The starting design is a 75-residue minibinder that lies against a bacterial secondary thiamine-phosphate synthase enzyme, with one strand paired to a target strand and one helix resting on a target helix. All the structures and binding effects described here come from computer prediction, and none is measured.

Target sequence: MQTIQLKTSHKSEMIEITEIVKEAVIRSGVSNGSCIVYSPHTTTGVLLFENVDPNLQRDYLAHMSRLVPKSDRYAHGTNADAHLKSALCGNSVSIPVVDAKLMLGQWQGIFFCEFDGPRDERTLYIKVVNG

Starting design: GITVDLDLDAESLRLLVAGRRDAYYARLERQGRASARLAEALRIMKAAGDNPAVYKIIIERNQKTKRYKVTLVVN

In the binder's second strand, Ile57 and Ile59 make backbone hydrogen bonds to the target strand at Gln5 and Lys7, while Lys56, Ile58 and Glu60 add side-chain contacts. The binder's first helix meets target Ile20 through Leu13, and target Glu23 through Arg14 and Ala18. In the binder's loops, Asp50 forms a salt bridge with target Arg27, and Gln63 hydrogen-bonds to the backbone of target Met14. Each variant is made from the best design so far, called the working design, and compared with it.

## D50E and Q63N

Is the variant with D50E and Q63N predicted to be a stronger binder? No, a weaker one. Both loop replacements keep the chemical group but alter its reach: the acid facing target Arg27 grows by a carbon, and the amide facing target Met14 shrinks by one. Polar contacts depend on distance, so either change could spoil a fit. The variant has no reliable modelled placement, however, and the two effects cannot be separated.

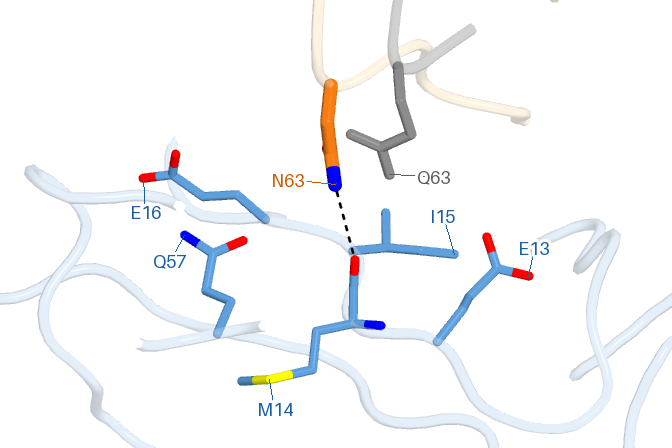
Q63N is shown near target Met14, Ile15 and Glu16, with the old side chain in gray, the new one in orange and target residues in blue. Here and below, any dashes link polar atoms that lie close in one sampled model; the discussion ignores those that don't recur across predictions.

## K56S

Does the K56S variant improve on the working design? No, it is computed to be a large step backward. Binder Lys56, in the second strand, lies against target Gln5 and forms a salt bridge with target Glu121. Serine has neither the length nor the charge for these roles, which may be why the variant finds no convincing position on the target.

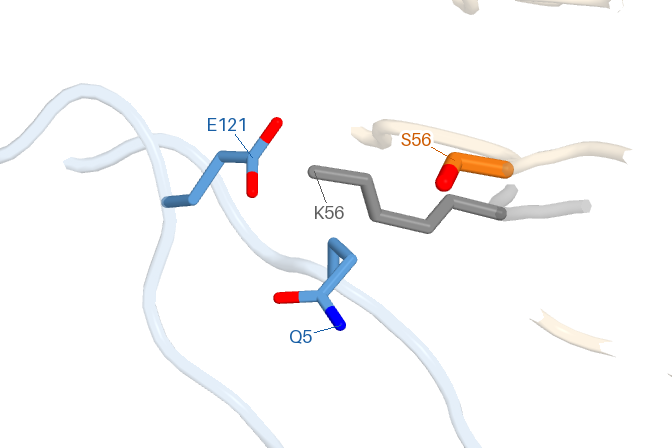
K56S is shown with target Gln5 and Glu121.

## G49Y

What affinity change is expected for the G49Y variant? A large decrease. Binder Gly49 sits in a loop that only grazes target Arg27, and with tyrosine there the binding arrangement becomes uncertain. Glycine takes little room and allows backbone angles that other residues resist, and the loop may depend on either property.

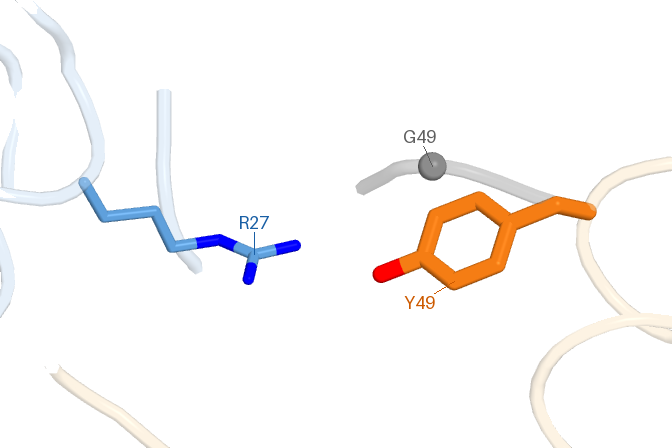
G49Y is shown near target Arg27, with the variant laid onto the earlier design's pose.

## A10L

Is the A10L variant modelled as a stronger binder? Yes, stronger. Ala10, in the binder's first helix, makes no lasting contact with the target, whereas leucine reaches target Glu19. Farther along the helix, binder Val17 now also rests against target Glu23. Glutamate is charged only at its tip, and its carbon stem probably offers leucine a useful nonpolar surface. A10L joins the working design.

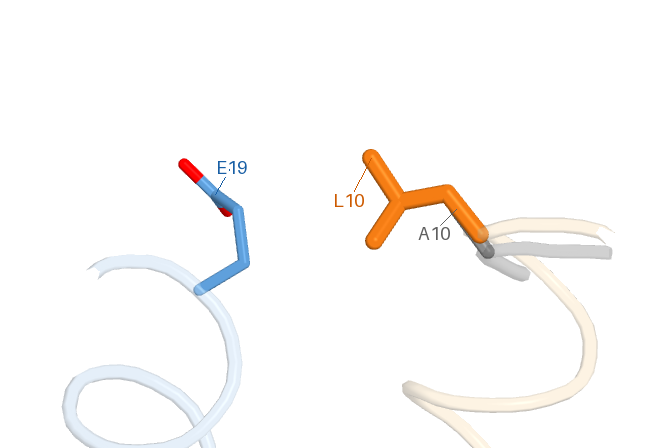
A10L is shown with target Glu19.

## G49E

Is the G49E variant an improvement over the working design? No, predicted binding falls sharply. An acid might seem a natural partner for target Arg27, which binder Gly49 just brushes, but no dependable complex emerges. Since an acid fares as poorly as an aromatic ring, the loss of glycine itself is the likelier problem.

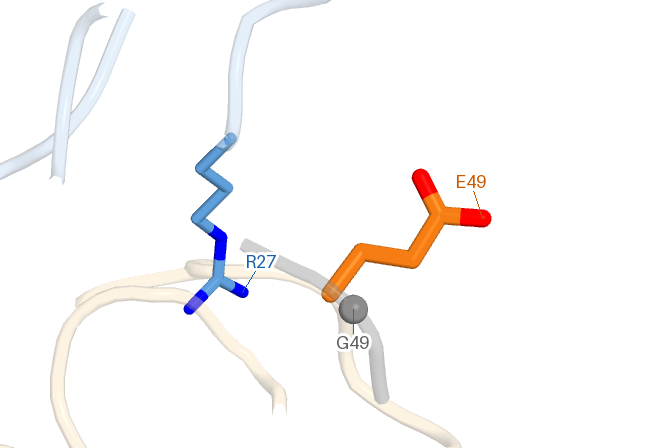
G49E is shown with target Arg27.

## R61I

How is affinity expected to change for the R61I variant? It increases. Arg61, in the binder's second strand, hardly meets target Ile15 and Glu16, while isoleucine settles against Ile15. Binder Gln63 gains a hydrogen bond to the backbone of target Glu16, and binder Arg21 no longer sits close to the like charge of target Arg27. Isoleucine suits both a strand and a hydrophobic neighbor, which plausibly explains the gain. R61I is carried forward with A10L.

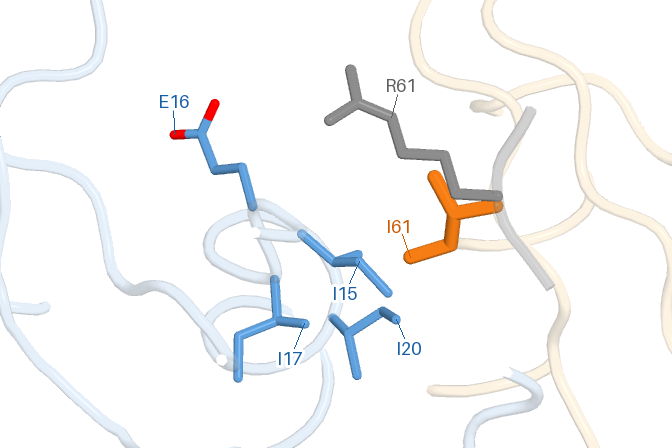
R61I is shown with target Ile15, Glu16, Ile17 and Ile20.

## A18Y

Is the A18Y variant predicted to bind more strongly? No, far more weakly. Ala18, in the binder's first helix, rests against target Glu23. Tyrosine touches target Gln2, Ile20, Glu23 and Ala24 and hydrogen-bonds to the Ile20 backbone, while binder Arg14 gains a salt bridge to Glu23.

These additions come with losses. Binder Val17 gives up its backbone hydrogen bond to target Gln2 and its contact with Glu23, and binder Gly49 loses the backbone hydrogen bond it makes to target Arg27 in the working design. The ring seems to wedge into a tight space and displace its neighbors, so extra contacts need not mean a better fit.

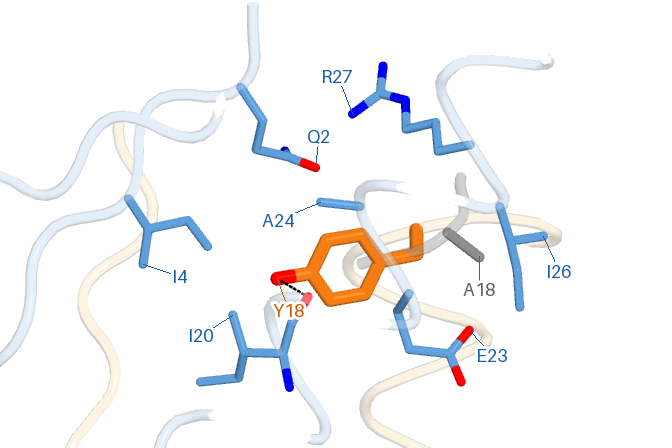
A18Y is shown with target residues including Gln2, Ile20, Glu23, Ala24 and Arg27.

## R14N

Does the R14N variant improve on the working design? No, it is predicted to be a major setback. In the working design, binder Arg14 lies along target Glu23 and forms a salt bridge with target Glu19. Asparagine still touches Glu23 but loses the bridge. Binder Val17, Gly49 and Asp50 also lose contacts with target Glu23, Arg27 and Met1, respectively. A long, positive side chain appears to anchor the first helix on this acidic patch.

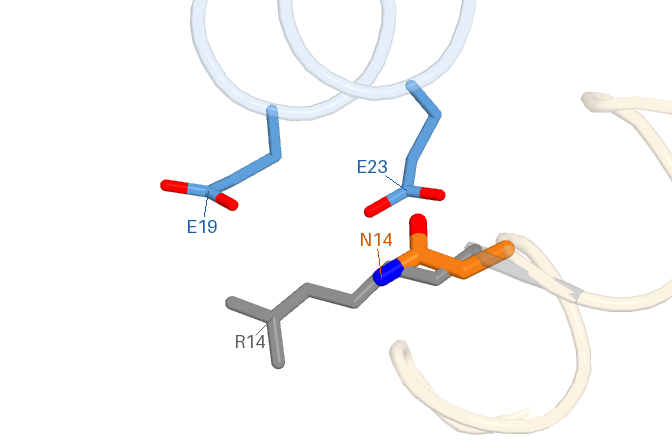
R14N is shown with target Glu19 and Glu23.

## A18I

What is the expected affinity change for the A18I variant? A decrease. Isoleucine meets target Glu23 just as alanine does, but binder Val17 and Gly49 lose their backbone hydrogen bonds to target Gln2 and Arg27. Binder Asp50 leaves target Met1, and binder Arg21 again approaches the positive Arg27. As with tyrosine, added bulk seems to disturb how the helix sits.

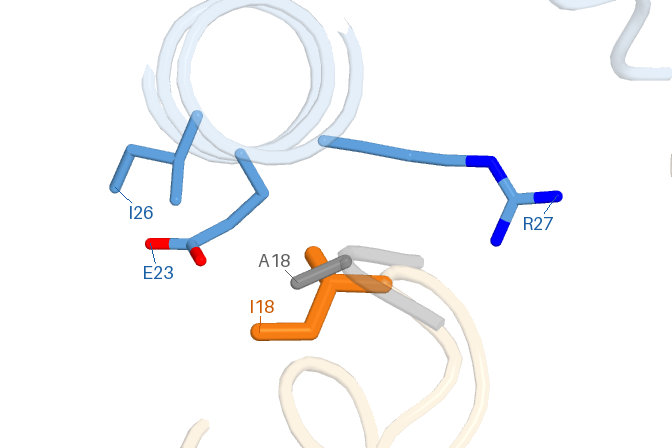
A18I is shown with target Glu23, Ile26 and Arg27.

## A18I and E60G

Is the variant combining A18I and E60G computed to be a stronger binder? No, a much weaker one. Binder Ile18 now touches target Arg27 as well as Glu23, while binder Val17 loses Glu23 and binder Arg21 nears Arg27. In the strand, binder Glu60 normally lies against target Lys7 and hydrogen-bonds to target Ser9, but glycine keeps only a glancing contact with Lys7. The pair fares worse than A18I alone, suggesting an added cost from glycine, perhaps through lost packing or a more flexible strand.

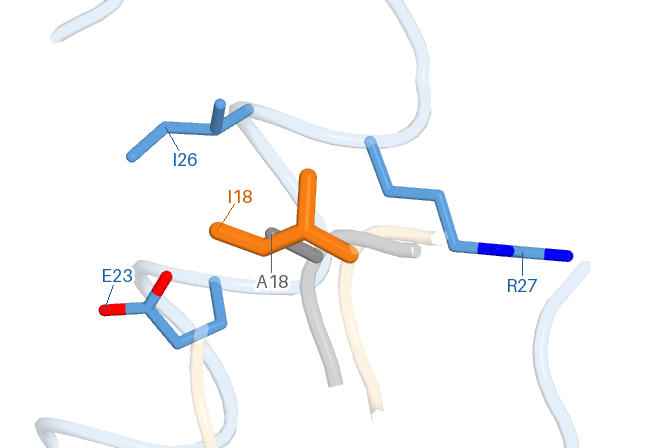
The A18I replacement of this pair is shown with target Glu23, Ile26 and Arg27.

## I58E

Is the I58E variant better than the working design at binding the target? No, the prediction is much worse. Binder Ile58, in the paired strand, nestles against target Gln5 and Glu121. Glutamate would trade that nonpolar surface for a negative charge near target Asp120 and Glu121. Repulsion is a reasonable inference, although the variant cannot be placed reliably enough to show it.

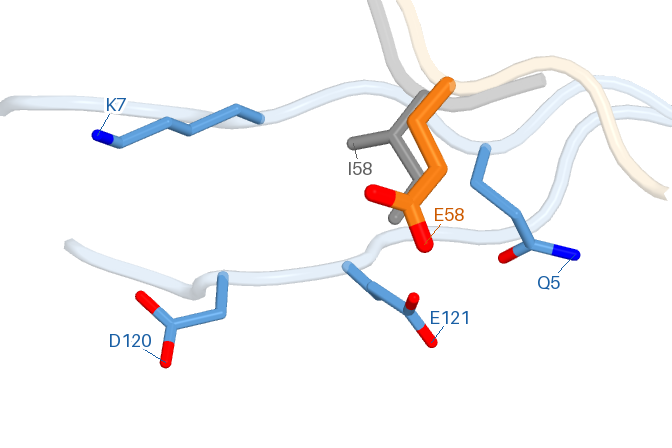
I58E is shown with target Gln5, Lys7, Asp120 and Glu121.

## G49S

What happens to the expected affinity in the G49S variant? It drops steeply. Binder Gly49 hydrogen-bonds through its backbone to target Arg27, and with serine the complex has no well-defined arrangement. Even a small side chain is poorly tolerated, which strengthens the idea that this loop needs a shape only glycine readily adopts.

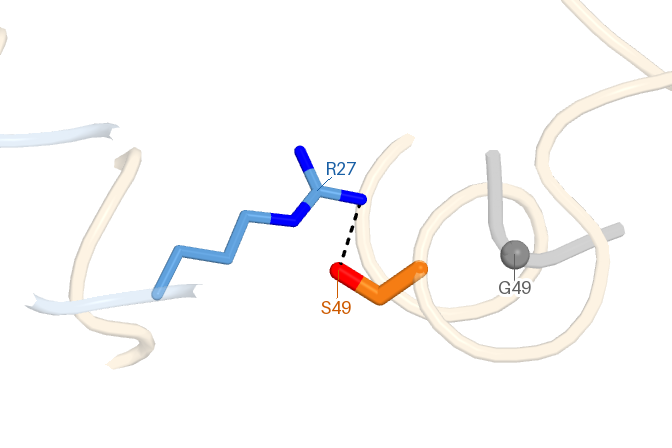
G49S is shown with target Arg27.

## V17I and R21Y

Is the variant with V17I and R21Y predicted to be a stronger binder? Yes, far stronger. Binder Ile17 keeps valine's backbone hydrogen bond to target Gln2 and its contact with Glu23, and it also reaches the hydrophobic target Ile4. In the binder's second helix, Arg21 has no stable partner, whereas Tyr21 hydrogen-bonds to target Arg27. Binder Tyr55 now bonds to Arg27 too, and binder Asp50 to the backbone of target Met1, though binder Ala18 loses touch with Glu23.

Fuller nonpolar packing and a neutral partner for Arg27 could both help, but neither replacement is tested alone. Both enter the working design.

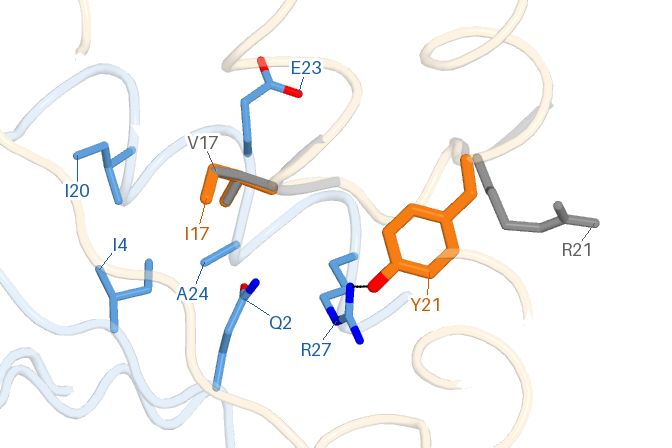
V17I and R21Y are shown with target residues including Gln2, Ile4, Glu23 and Arg27.

## D50E and Y55L

Does the variant with D50E and Y55L improve on the working design? No, it is a step backward in predicted binding. Binder Glu50 keeps aspartate's salt bridge to target Arg27 and its hydrogen bond to the target Met1 backbone, but leans on Arg27 instead of Met1. In the second strand, binder Leu55 lacks tyrosine's hydroxyl and loses the hydrogen bond to Arg27, and binder Gly49 loses its own. A thinner network around Arg27 is a likely cause, though each replacement's share is unknown.

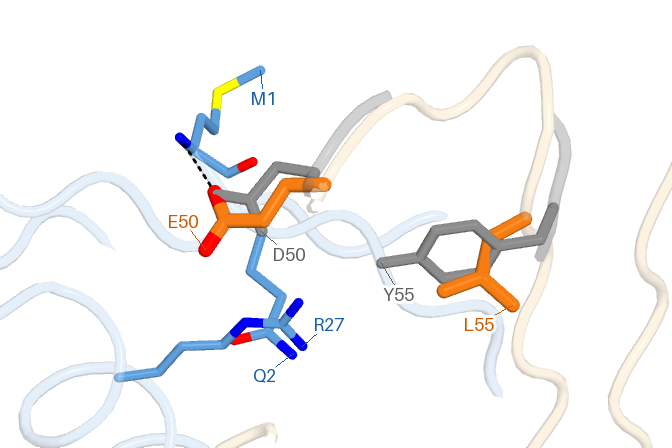
D50E and Y55L are shown with target Met1, Gln2 and Arg27.

## L16Y

What affinity change is expected for the L16Y variant? A decrease. Whether leucine or tyrosine, this residue of the binder's first helix only skims target Arg27. Binder Ile17 gains contact with target Ala24 and a backbone hydrogen bond to Arg27. Meanwhile, binder Gly49 and Asp50 lose hydrogen bonds to target Arg27 and Met1, and binder Lys56 comes off target Gln5. The contacts at position 16 do not explain the result, so the effect may be an indirect shift of the binder.

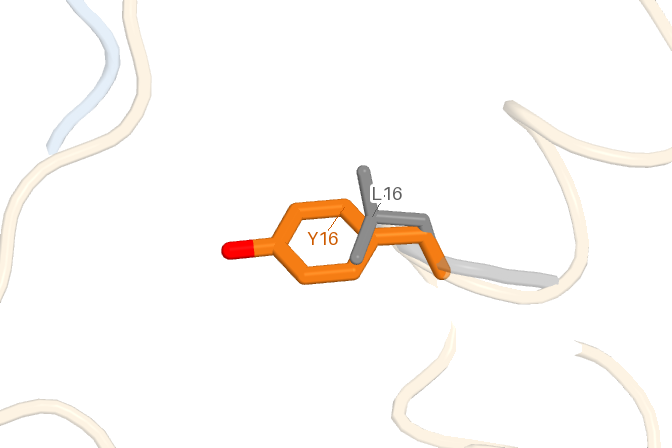
L16Y is shown with no target residue close enough to be drawn.

## E60M

Is the E60M variant modelled as a stronger binder? No, it is predicted to bind about as well. Like binder Glu60, methionine lies against target Lys7, but it makes no hydrogen bond to target Ser9. Taken with the glycine variant, this suggests that side-chain length matters more here than charge or that bond. The working design keeps Glu60.

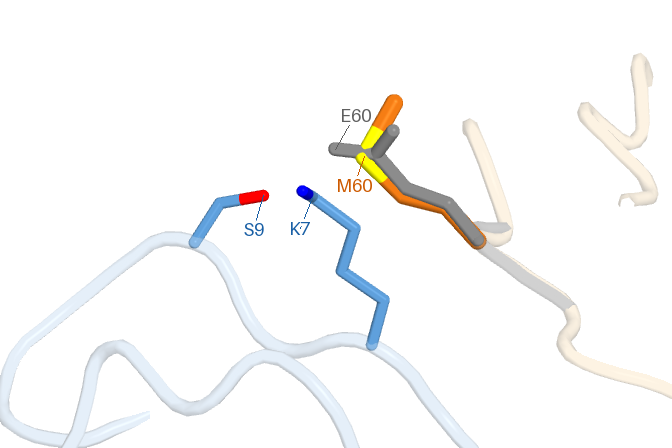
E60M is shown with target Lys7 and Ser9.

## What the target favors

The best design of the series carries A10L, V17I, R21Y and R61I. It has a confidently modelled interface and is predicted to bind far better than the start.

Final design: GITVDLDLDLESLRLLIAGRYDAYYARLERQGRASARLAEALRIMKAAGDNPAVYKIIIEINQKTKRYKVTLVVN

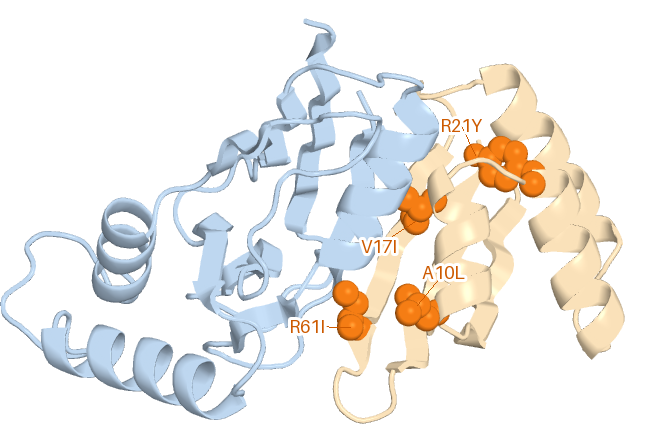
The whole final complex is shown with the target in pale blue, the binder in pale orange and the side chains that differ from the start as orange spheres.

The predictions favor a binder strand that pairs with target Gln5 and Lys7 through the backbones of Ile57 and Ile59. Along it, they favor a long positive side chain at 56 for target Glu121, nonpolar ones at 58 and 61, and one at 60 long enough to lie against target Lys7. On the binder's first helix, they favor leucine at 10 and arginine at 14 facing target Glu19, with a small alanine at 18. Isoleucine at 17 and tyrosine at 21 are favored as a pair, the first reaching target Ile4 and the second joining binder Gly49, Asp50 and Tyr55 around target Arg27.

The same predictions argue against replacing binder Gly49, adding bulk at 16 or 18, putting an acid at 58, or trading Arg14 or Lys56 for short neutral residues. Binder Asp50, Tyr55 and Gln63 also seem best kept, although that evidence comes only from paired replacements.